Antibody Fv design against Thalassospira sulfide:quinone oxidoreductase

The target is sulfide:quinone oxidoreductase from Thalassospira, and the sequence used may be one domain of it. Its site is built mostly from loops and helices, and combines an acidic loop, a pair of arginines and a hydrophobic patch.

Target sequence: MKRLSDDLTVSPQLPLEAIDEIAKAGYKTIICNRPDDEDPGQPSFAEISAKAEAAGIKAIFQPVVSGNVTDADADAFAANLADAAKPIFAYCRTGTRCTILWSLANAGALPVQDIIKSASDAGYDMSPLLPRIAARA

Starting Fv: VH: QVQLVQSGAEVKKPGASVKVSCKAFGYTFGNAPVHWVRQAPGQGLEWVGWILFGSGTTNYAQKFQGRVTMTRDTSISTAYMELSRLRSDDTAVYYCAREPQLSEVLDIWGQGTMVTVSS VL: DIQMTQSPSSVSASVGDRVTIACRASESIGNLLNWYQQRPGKAPQLLIYAASNLESGVPSRFSGSGSGTDFTLTINSLQPEDFATYYCQQYKRTALTFGGGTKLEIK

Modelled complex:
Amino acid sequence: MKRLSDDLTVSPQLPLEAIDEIAKAGYKTIICNRPDDEDPGQPSFAEISAKAEAAGIKAIFQPVVSGNVTDADADAFAANLADAAKPIFAYCRTGTRCTILWSLANAGALPVQDIIKSASDAGYDMSPLLPRIAARA
Amino acid sequence: QVQLVQSGAEVKKPGASVKVSCKAFGYTFGNAPVHWVRQAPGQGLEWVGWILFGSGTTNYAQKFQGRVTMTRDTSISTAYMELSRLRSDDTAVYYCAREPQLSEVLDIWGQGTMVTVSS
Amino acid sequence: DIQMTQSPSSVSASVGDRVTIACRASESIGNLLNWYQQRPGKAPQLLIYAASNLESGVPSRFSGSGSGTDFTLTINSLQPEDFATYYCQQYKRTALTFGGGTKLEIK
């Protein structure tokens, strides 16, 4: 798991067991950006949500299909980031979709160079997305 | 200029283990997957698994669970695949391949490592 | 795992011919399908991604089509360098699977 900002951490797919550790670390919200049934062994959002709620964490389902992150998806993610209790933990298969959403959600709010650097420091190369981030600014 | 360079060919006896390396040049994997795919002589391509280079998280094909271990050394941009309890039907060329950050493709492949298992 | 079935397993053709290779998934995979070309003694090379998009540098005589369970790779006006083995590959699931390959040979 890697921080993109003070408020947001991104991660690859969580096992159900990891939710207790996320709760102990003080996270208030989990956002799932992964559609159900991408992997036969994948915990469903229903399973994640049930475990999160038992641990006092709100779970939000915002699935995004890989390779097709839209501006509407970015706007919805921005709204979730604004409204959700912080700090927020977002996950998908590798953390990449979450990082794309964050990058597009922050277009115009952060300098594009800062978006690219923060993603790169977390291990996610968003530099090919630069023209799209700039266009949304 | 991106290149994946693999370790040399190996000859092993049944029951042994082999460890193949895959070093990146002109590229930093970051937290993106490195895949391993094998090809037996005259046969098609078979996915072995992947490792998220940054975190070390792995995902293995069920056929290889319990026999394969994928690791990496981030300081030298190198991924590894170790296969244990080798048998003759493990004879194959083993490829590493990168999945770039923004697309789920295998766009750059290593040259392949021939592993021969014979008694 | 999602099984990928290619047909034919081999095809003989002449330079200038049009060739069509079929790939069928055991369940719907949307457009989450890639095509690879493998020349003898070489690693596979990405040819088409997301069912129909040509990878950079791939000649326009290659095209991909289909969605759901049925996919097609078409090569218009074969060139000498096109004689190779072609593989489809699904990525709907983390456990990637490849078709059995189609070997394209000189007639």

Every structure and every statement about binding here comes from prediction, with nothing measured. Residues are numbered sequentially along each chain, without an antibody numbering scheme.

At the start, heavy-chain Glu99 and Glu104 form salt bridges with target Arg93, while heavy-chain Leu102 rests on the hydrophobic patch at target Ile100, Met126 and Pro128. CDR-L3 meets the acidic loop, target Asp37 to Asp39. Each trial is made from and compared with the reference, the best design so far.

Trial 1 makes light-chain Thr94Ser in CDR-L3, and computed binding goes up. The threonine hydrogen-bonds to target Arg34 and Asp39. Serine gives up Arg34 but keeps a bond to Asp39 and adds backbone hydrogen bonds with target Glu38 and Asp39. Losing the methyl group may let the two loops fit more closely. This design becomes the reference.

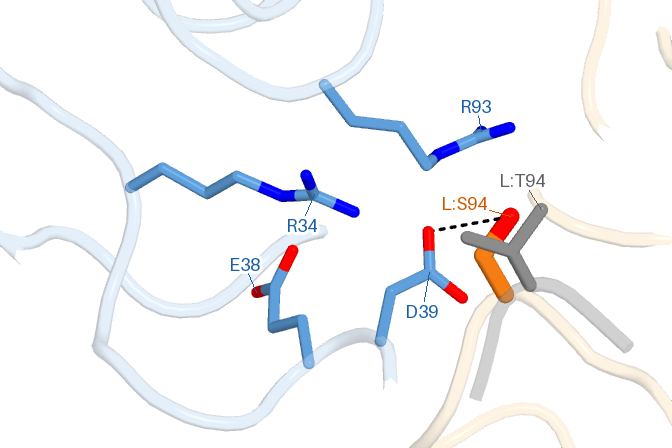
Light-chain Thr94Ser beside target Arg34, Glu38 and Asp39, with the old side chain gray, the new one orange and target residues blue. Each close-up shows one of several predicted models, with close polar atoms joined by dashes; the text counts only contacts that most of the models share.

Trial 2 pairs heavy-chain Pro33Ala and Ser103Arg, and is predicted to bind more weakly. In CDR-H1, Pro33 lies against target Thr94, a contact alanine loses. Neither residue at 103 holds a lasting contact. Heavy-chain Gln101 also loses its hydrogen bond to target Thr96 and its packing against Asp125, suggesting a shift in CDR-H3.

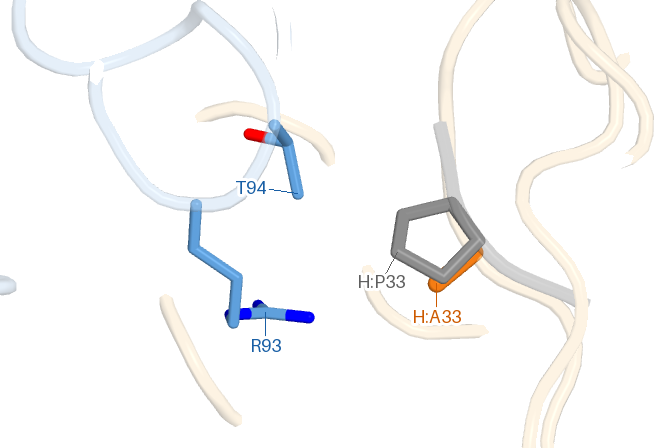
Heavy-chain Pro33Ala with target Arg93 and Thr94.

Trial 3 combines heavy-chain Ser55Asp and Leu102Ile with light-chain Ala95Pro, and computed binding falls sharply. Position 55 only grazes target Pro12 either way, and Ile102 keeps the hydrophobic patch while adding target Leu129. Ala95 has a backbone hydrogen bond to target Asp39 that disappears with proline, which has no backbone NH to donate. That is a plausible cost, though this trial alone cannot separate the edits.

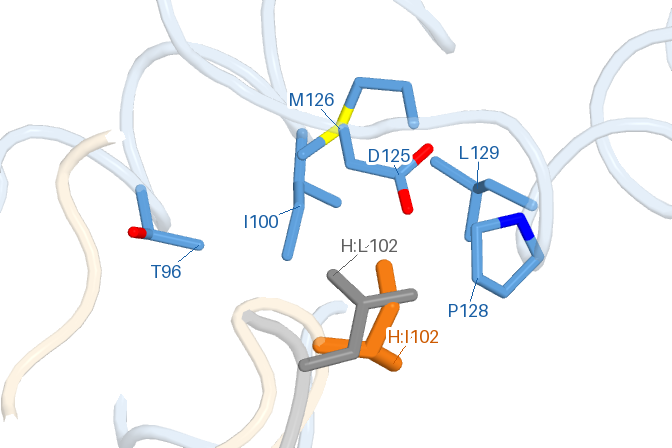
Heavy-chain Leu102Ile with target Ile100, Met126, Pro128 and Leu129.

With heavy-chain Leu106Ala alone, trial 4 is less likely to bind, by the model. Neither side chain has a steady contact with the target, yet heavy-chain Gln101 trades its Thr96 bond and Asp125 packing on the target for a bond to the backbone of Gly123. Leu106 may help shape CDR-H3 in this reference.

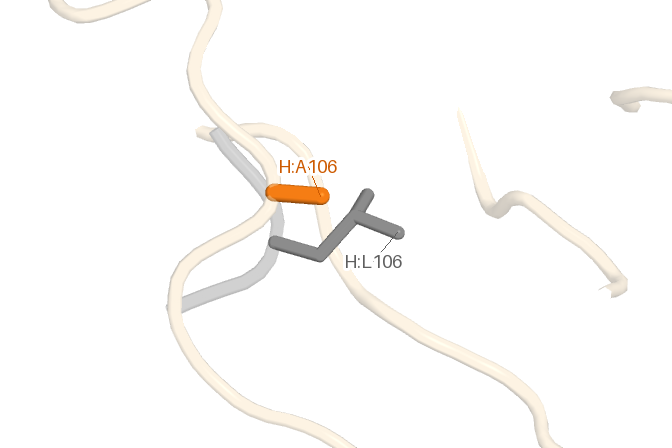
Heavy-chain Leu106Ala, with no target residue near enough to draw.

In trial 5, heavy-chain Ser55Asp and Leu102Ile lower computed binding. Both positions keep their contacts, but hydrogen bonds rearrange elsewhere, and heavy-chain Gln101 loses one to the backbone of target Asp125. The drop is smaller than in trial 3, which differs only by light-chain Ala95Pro, so the proline carries a penalty of its own in that combination.

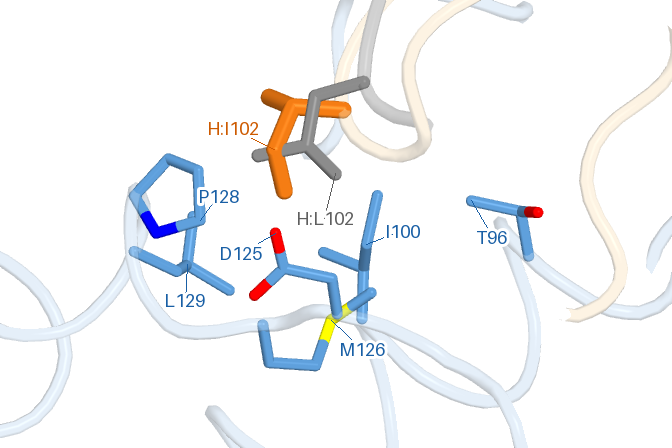
Heavy-chain Leu102Ile near target Ile100, Asp125, Met126 and Pro128.

Trial 6 makes heavy-chain Pro33Ala and Leu102Ile plus light-chain Ile29Val, and is predicted to bind much more weakly. Ala33 leaves target Thr94 and only brushes Arg93. Ile102 holds the patch, and position 29 has no stable target contact before or after. Heavy-chain Gln101 loses the same contacts as in trial 2, so the shared Pro33Ala may contribute.

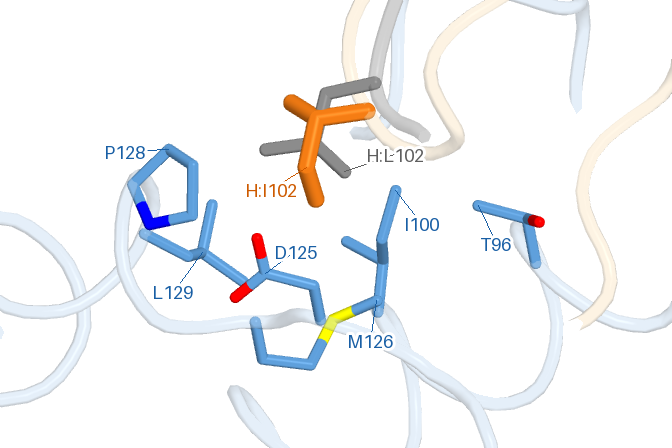
Heavy-chain Leu102Ile among target Thr96, Ile100, Met126 and Pro128.

Heavy-chain Leu52Tyr and Asn59Glu, both in CDR-H2, make trial 7 far less likely to bind, by the model. In the reference, Leu52 sits against target Pro12 and Thr94, and Asn59 hydrogen-bonds to target Asp39. The variant cannot be placed reliably, so its contacts are unknown. Tyrosine may be too bulky, and glutamate may repel the aspartate.

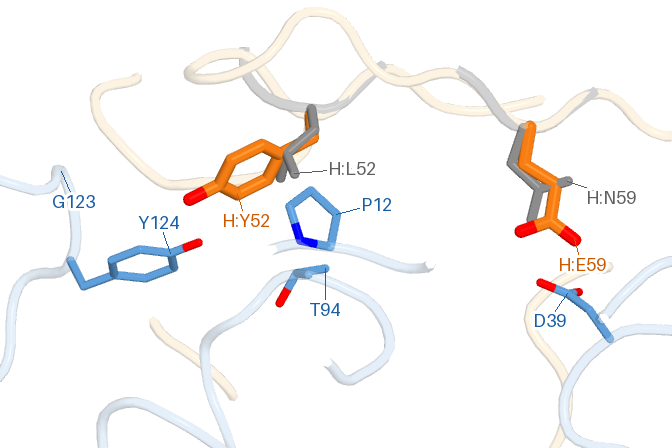
Heavy-chain Leu52Tyr and Asn59Glu laid onto the reference pose, with target Pro12, Asp39 and Thr94.

Trial 8 makes heavy-chain Ser103Arg alone, and computed binding is essentially unchanged. Neither serine nor arginine engages the target steadily, and the edit is not kept. This points to heavy-chain Pro33Ala as the likelier cause of the drop in trial 2.

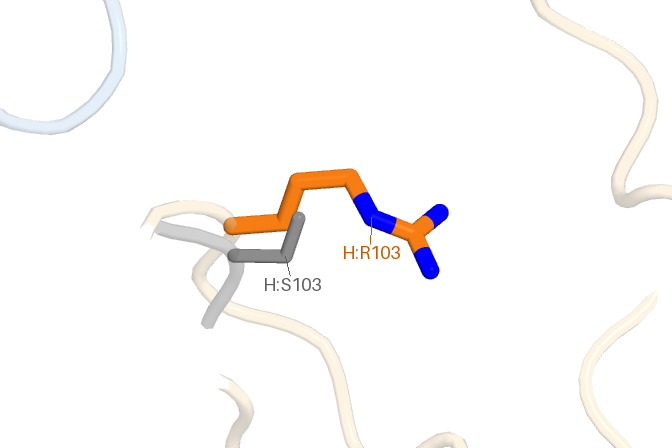
Heavy-chain Ser103Arg, with no target residue close enough to show.

Trial 9 brings together heavy-chain Gly30Asn and Leu102Glu and light-chain Arg93Asn, and computed binding drops steeply. Beforehand, Gly30 just touches target Gly123, Leu102 covers the hydrophobic patch, and light-chain Arg93 bonds to the backbone of target Asp37 while lying against Glu38. No dependable pose emerges for the variant. Putting a charge on the patch and removing a positive charge beside the acidic loop could each be costly.

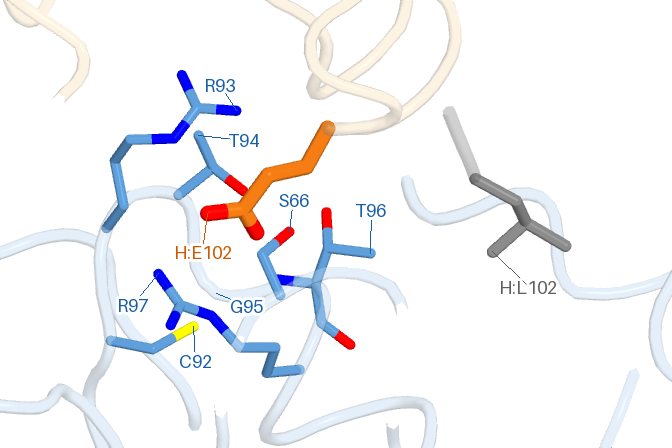
Heavy-chain Leu102Glu laid onto the reference pose, with target Ser66, Arg93, Thr96 and Arg97.

Trial 10, with heavy-chain Pro33Leu and light-chain Arg93Asn, is predicted to bind far more weakly. Its placement is again too uncertain to give contacts. Leucine may crowd target Thr94 where proline fits. The repeat of Arg93Asn casts suspicion on losing that arginine, although neither trial isolates it.

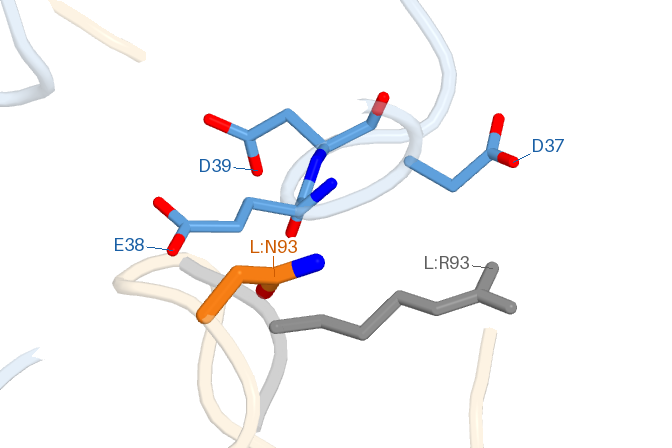
Light-chain Arg93Asn laid onto the reference pose, with target Asp37, Glu38 and Asp39.

Trial 11 makes heavy-chain Ala32Ser, Pro100Asn and Leu102Ile, and computed binding rises greatly. Positions 32 and 100 have no steady target contact in either form, while Ile102 extends its packing to target Leu129. Heavy-chain Glu104 gains a salt bridge with target Arg97 and packing against Thr96, though heavy-chain Trp50 and Asn59 lose contacts. Since Leu102Ile also appears in three designs that fare worse, it is unlikely to explain the gain alone. Replacing the rigid proline may let CDR-H3 settle differently. All three edits enter the reference.

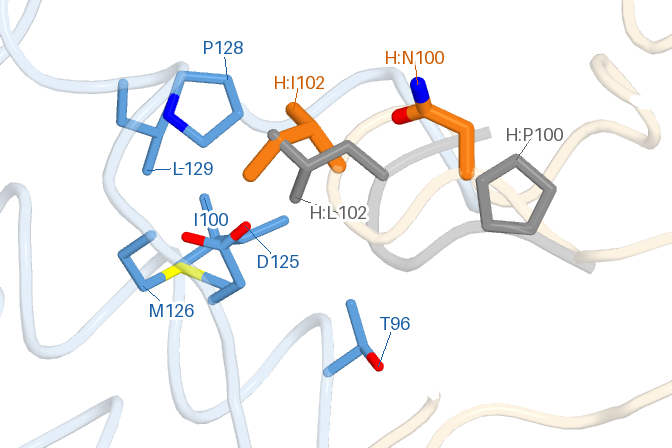
Heavy-chain Leu102Ile and Pro100Asn with target Ile100, Met126, Pro128 and Leu129.

Heavy-chain Glu104Gln and light-chain Lys92Tyr leave trial 12 much less likely to bind, by the model. Glutamine keeps the hydrogen bond to target Ser66 and adds one to the backbone of Gly67, but being neutral it forfeits the salt bridges with target Arg93 and Arg97. Position 92 only skims target Glu38 either way. The lost bridges are the likelier cause, but the tyrosine edit may share the blame.

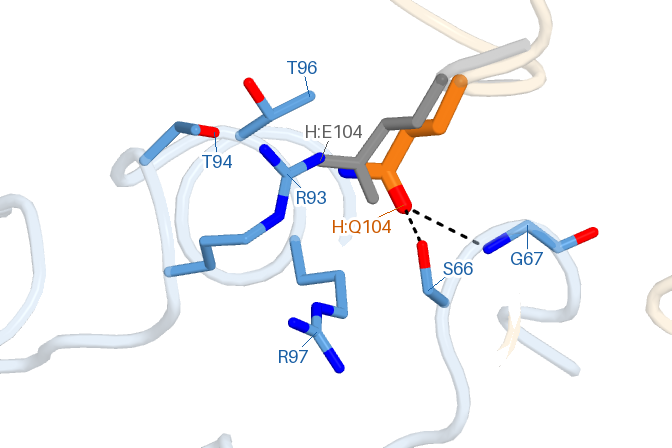
Heavy-chain Glu104Gln with target Ser66, Gly67, Arg93 and Arg97.

Trial 13 combines heavy-chain Leu52Phe with light-chain Lys92Tyr and Arg93Lys, and computed binding goes down a long way. Phe52 still meets target Pro12 and Thr94, and position 92 stays marginal. Lys93 keeps the bond to the backbone of target Asp37 but lacks arginine's packing against Glu38, and heavy-chain Glu104 slips off target Thr96. These modest changes do not fully explain so large a drop.

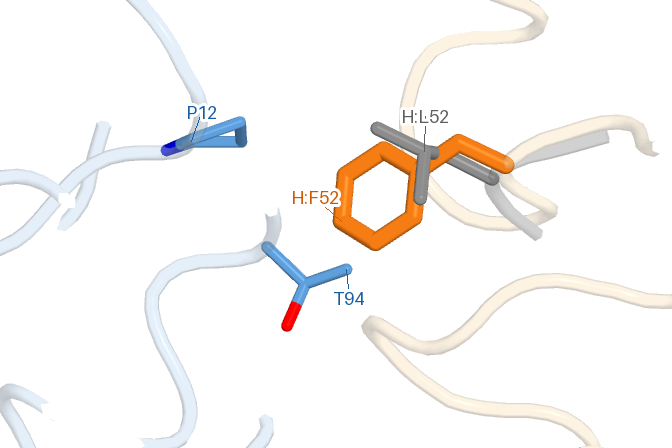
Heavy-chain Leu52Phe with target Pro12 and Thr94.

Trial 14 makes heavy-chain Pro33Ala and Leu106Ala, and is predicted to bind more tightly. Position 33 exchanges its packing against target Thr94 for a glancing contact with Arg93, and position 106 still has no steady partner. The gains lie elsewhere in the heavy chain: Trp50 regains target Arg93, Asn59 bonds to target Asp39 again, and Glu104 packs against target Ser66. Both edits fared badly earlier, so their effect seems to depend on each other or on the trial 11 edits. Both join the reference.

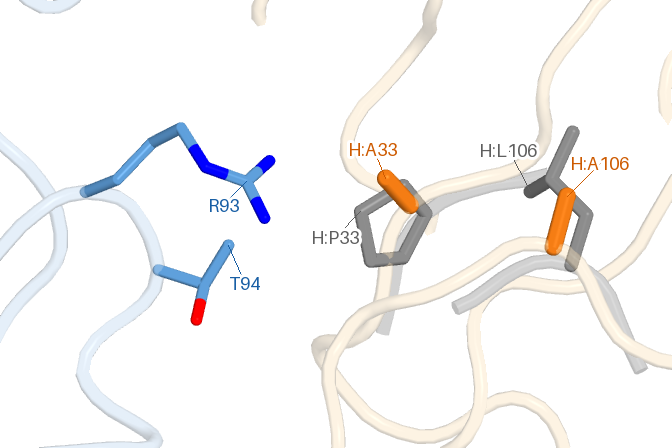
Heavy-chain Pro33Ala and Leu106Ala with target Arg93 and Thr94.

In trial 15, heavy-chain Thr57Asn, Asn100Asp and Ile102Leu bring computed binding down. Asn57 picks up a faint contact with target Gln13, Asp100 has no steady contact, and leucine covers the same hydrophobic residues as isoleucine. The contacts do not explain the result, though the new negative charge may be unwelcome in CDR-H3.

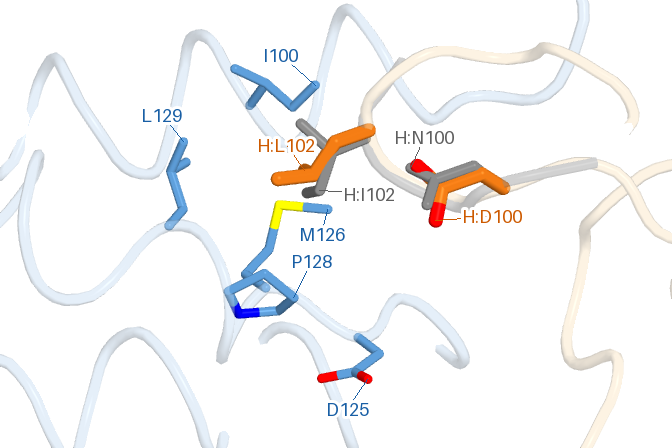
Heavy-chain Ile102Leu and Asn100Asp with target Ile100, Asp125, Met126 and Leu129.

The best design overall comes from trial 14. It carries heavy-chain Ala32Ser, Pro33Ala, Pro100Asn, Leu102Ile and Leu106Ala, with light-chain Thr94Ser. Its interface is modelled with confidence, and it is predicted to bind much more tightly than the start.

Final Fv: VH: QVQLVQSGAEVKKPGASVKVSCKAFGYTFGNSAVHWVRQAPGQGLEWVGWILFGSGTTNYAQKFQGRVTMTRDTSISTAYMELSRLRSDDTAVYYCARENQISEVADIWGQGTMVTVSS VL: DIQMTQSPSSVSASVGDRVTIACRASESIGNLLNWYQQRPGKAPQLLIYAASNLESGVPSRFSGSGSGTDFTLTINSLQPEDFATYYCQQYKRSALTFGGGTKLEIK

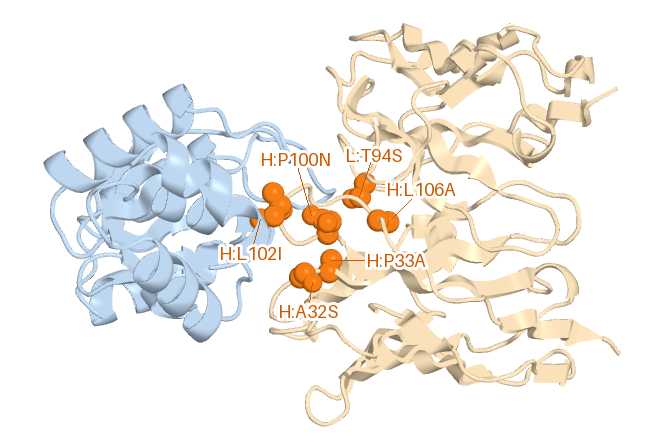
The final complex, with the target pale blue, the binder pale orange and side chains that differ from the start as orange spheres.

Against this target, the predictions favor glutamates at heavy-chain 99 and 104 facing the target's arginines, and a branched hydrophobic side chain at heavy-chain 102 on the patch. Around them, heavy-chain Asn31 and Gln101 hydrogen-bond to the target backbone, while heavy-chain Trp50 and Leu52 supply packing. The acidic loop is best met by arginine at light-chain 93, serine at light-chain 94 and a neutral hydrogen-bond donor at heavy-chain 59.

The predictions disfavor proline at light-chain 95. On the weaker evidence of combined edits, they also disfavor a negative charge at heavy-chain 59 or 102, an aromatic ring at heavy-chain 52, a neutral residue at heavy-chain 104, and replacing light-chain Lys92 or Arg93. Loop positions with little direct contact matter too: the alanines at heavy-chain 33 and 106 are favored only when tried together in the altered background, so such edits are worth retesting once nearby residues change.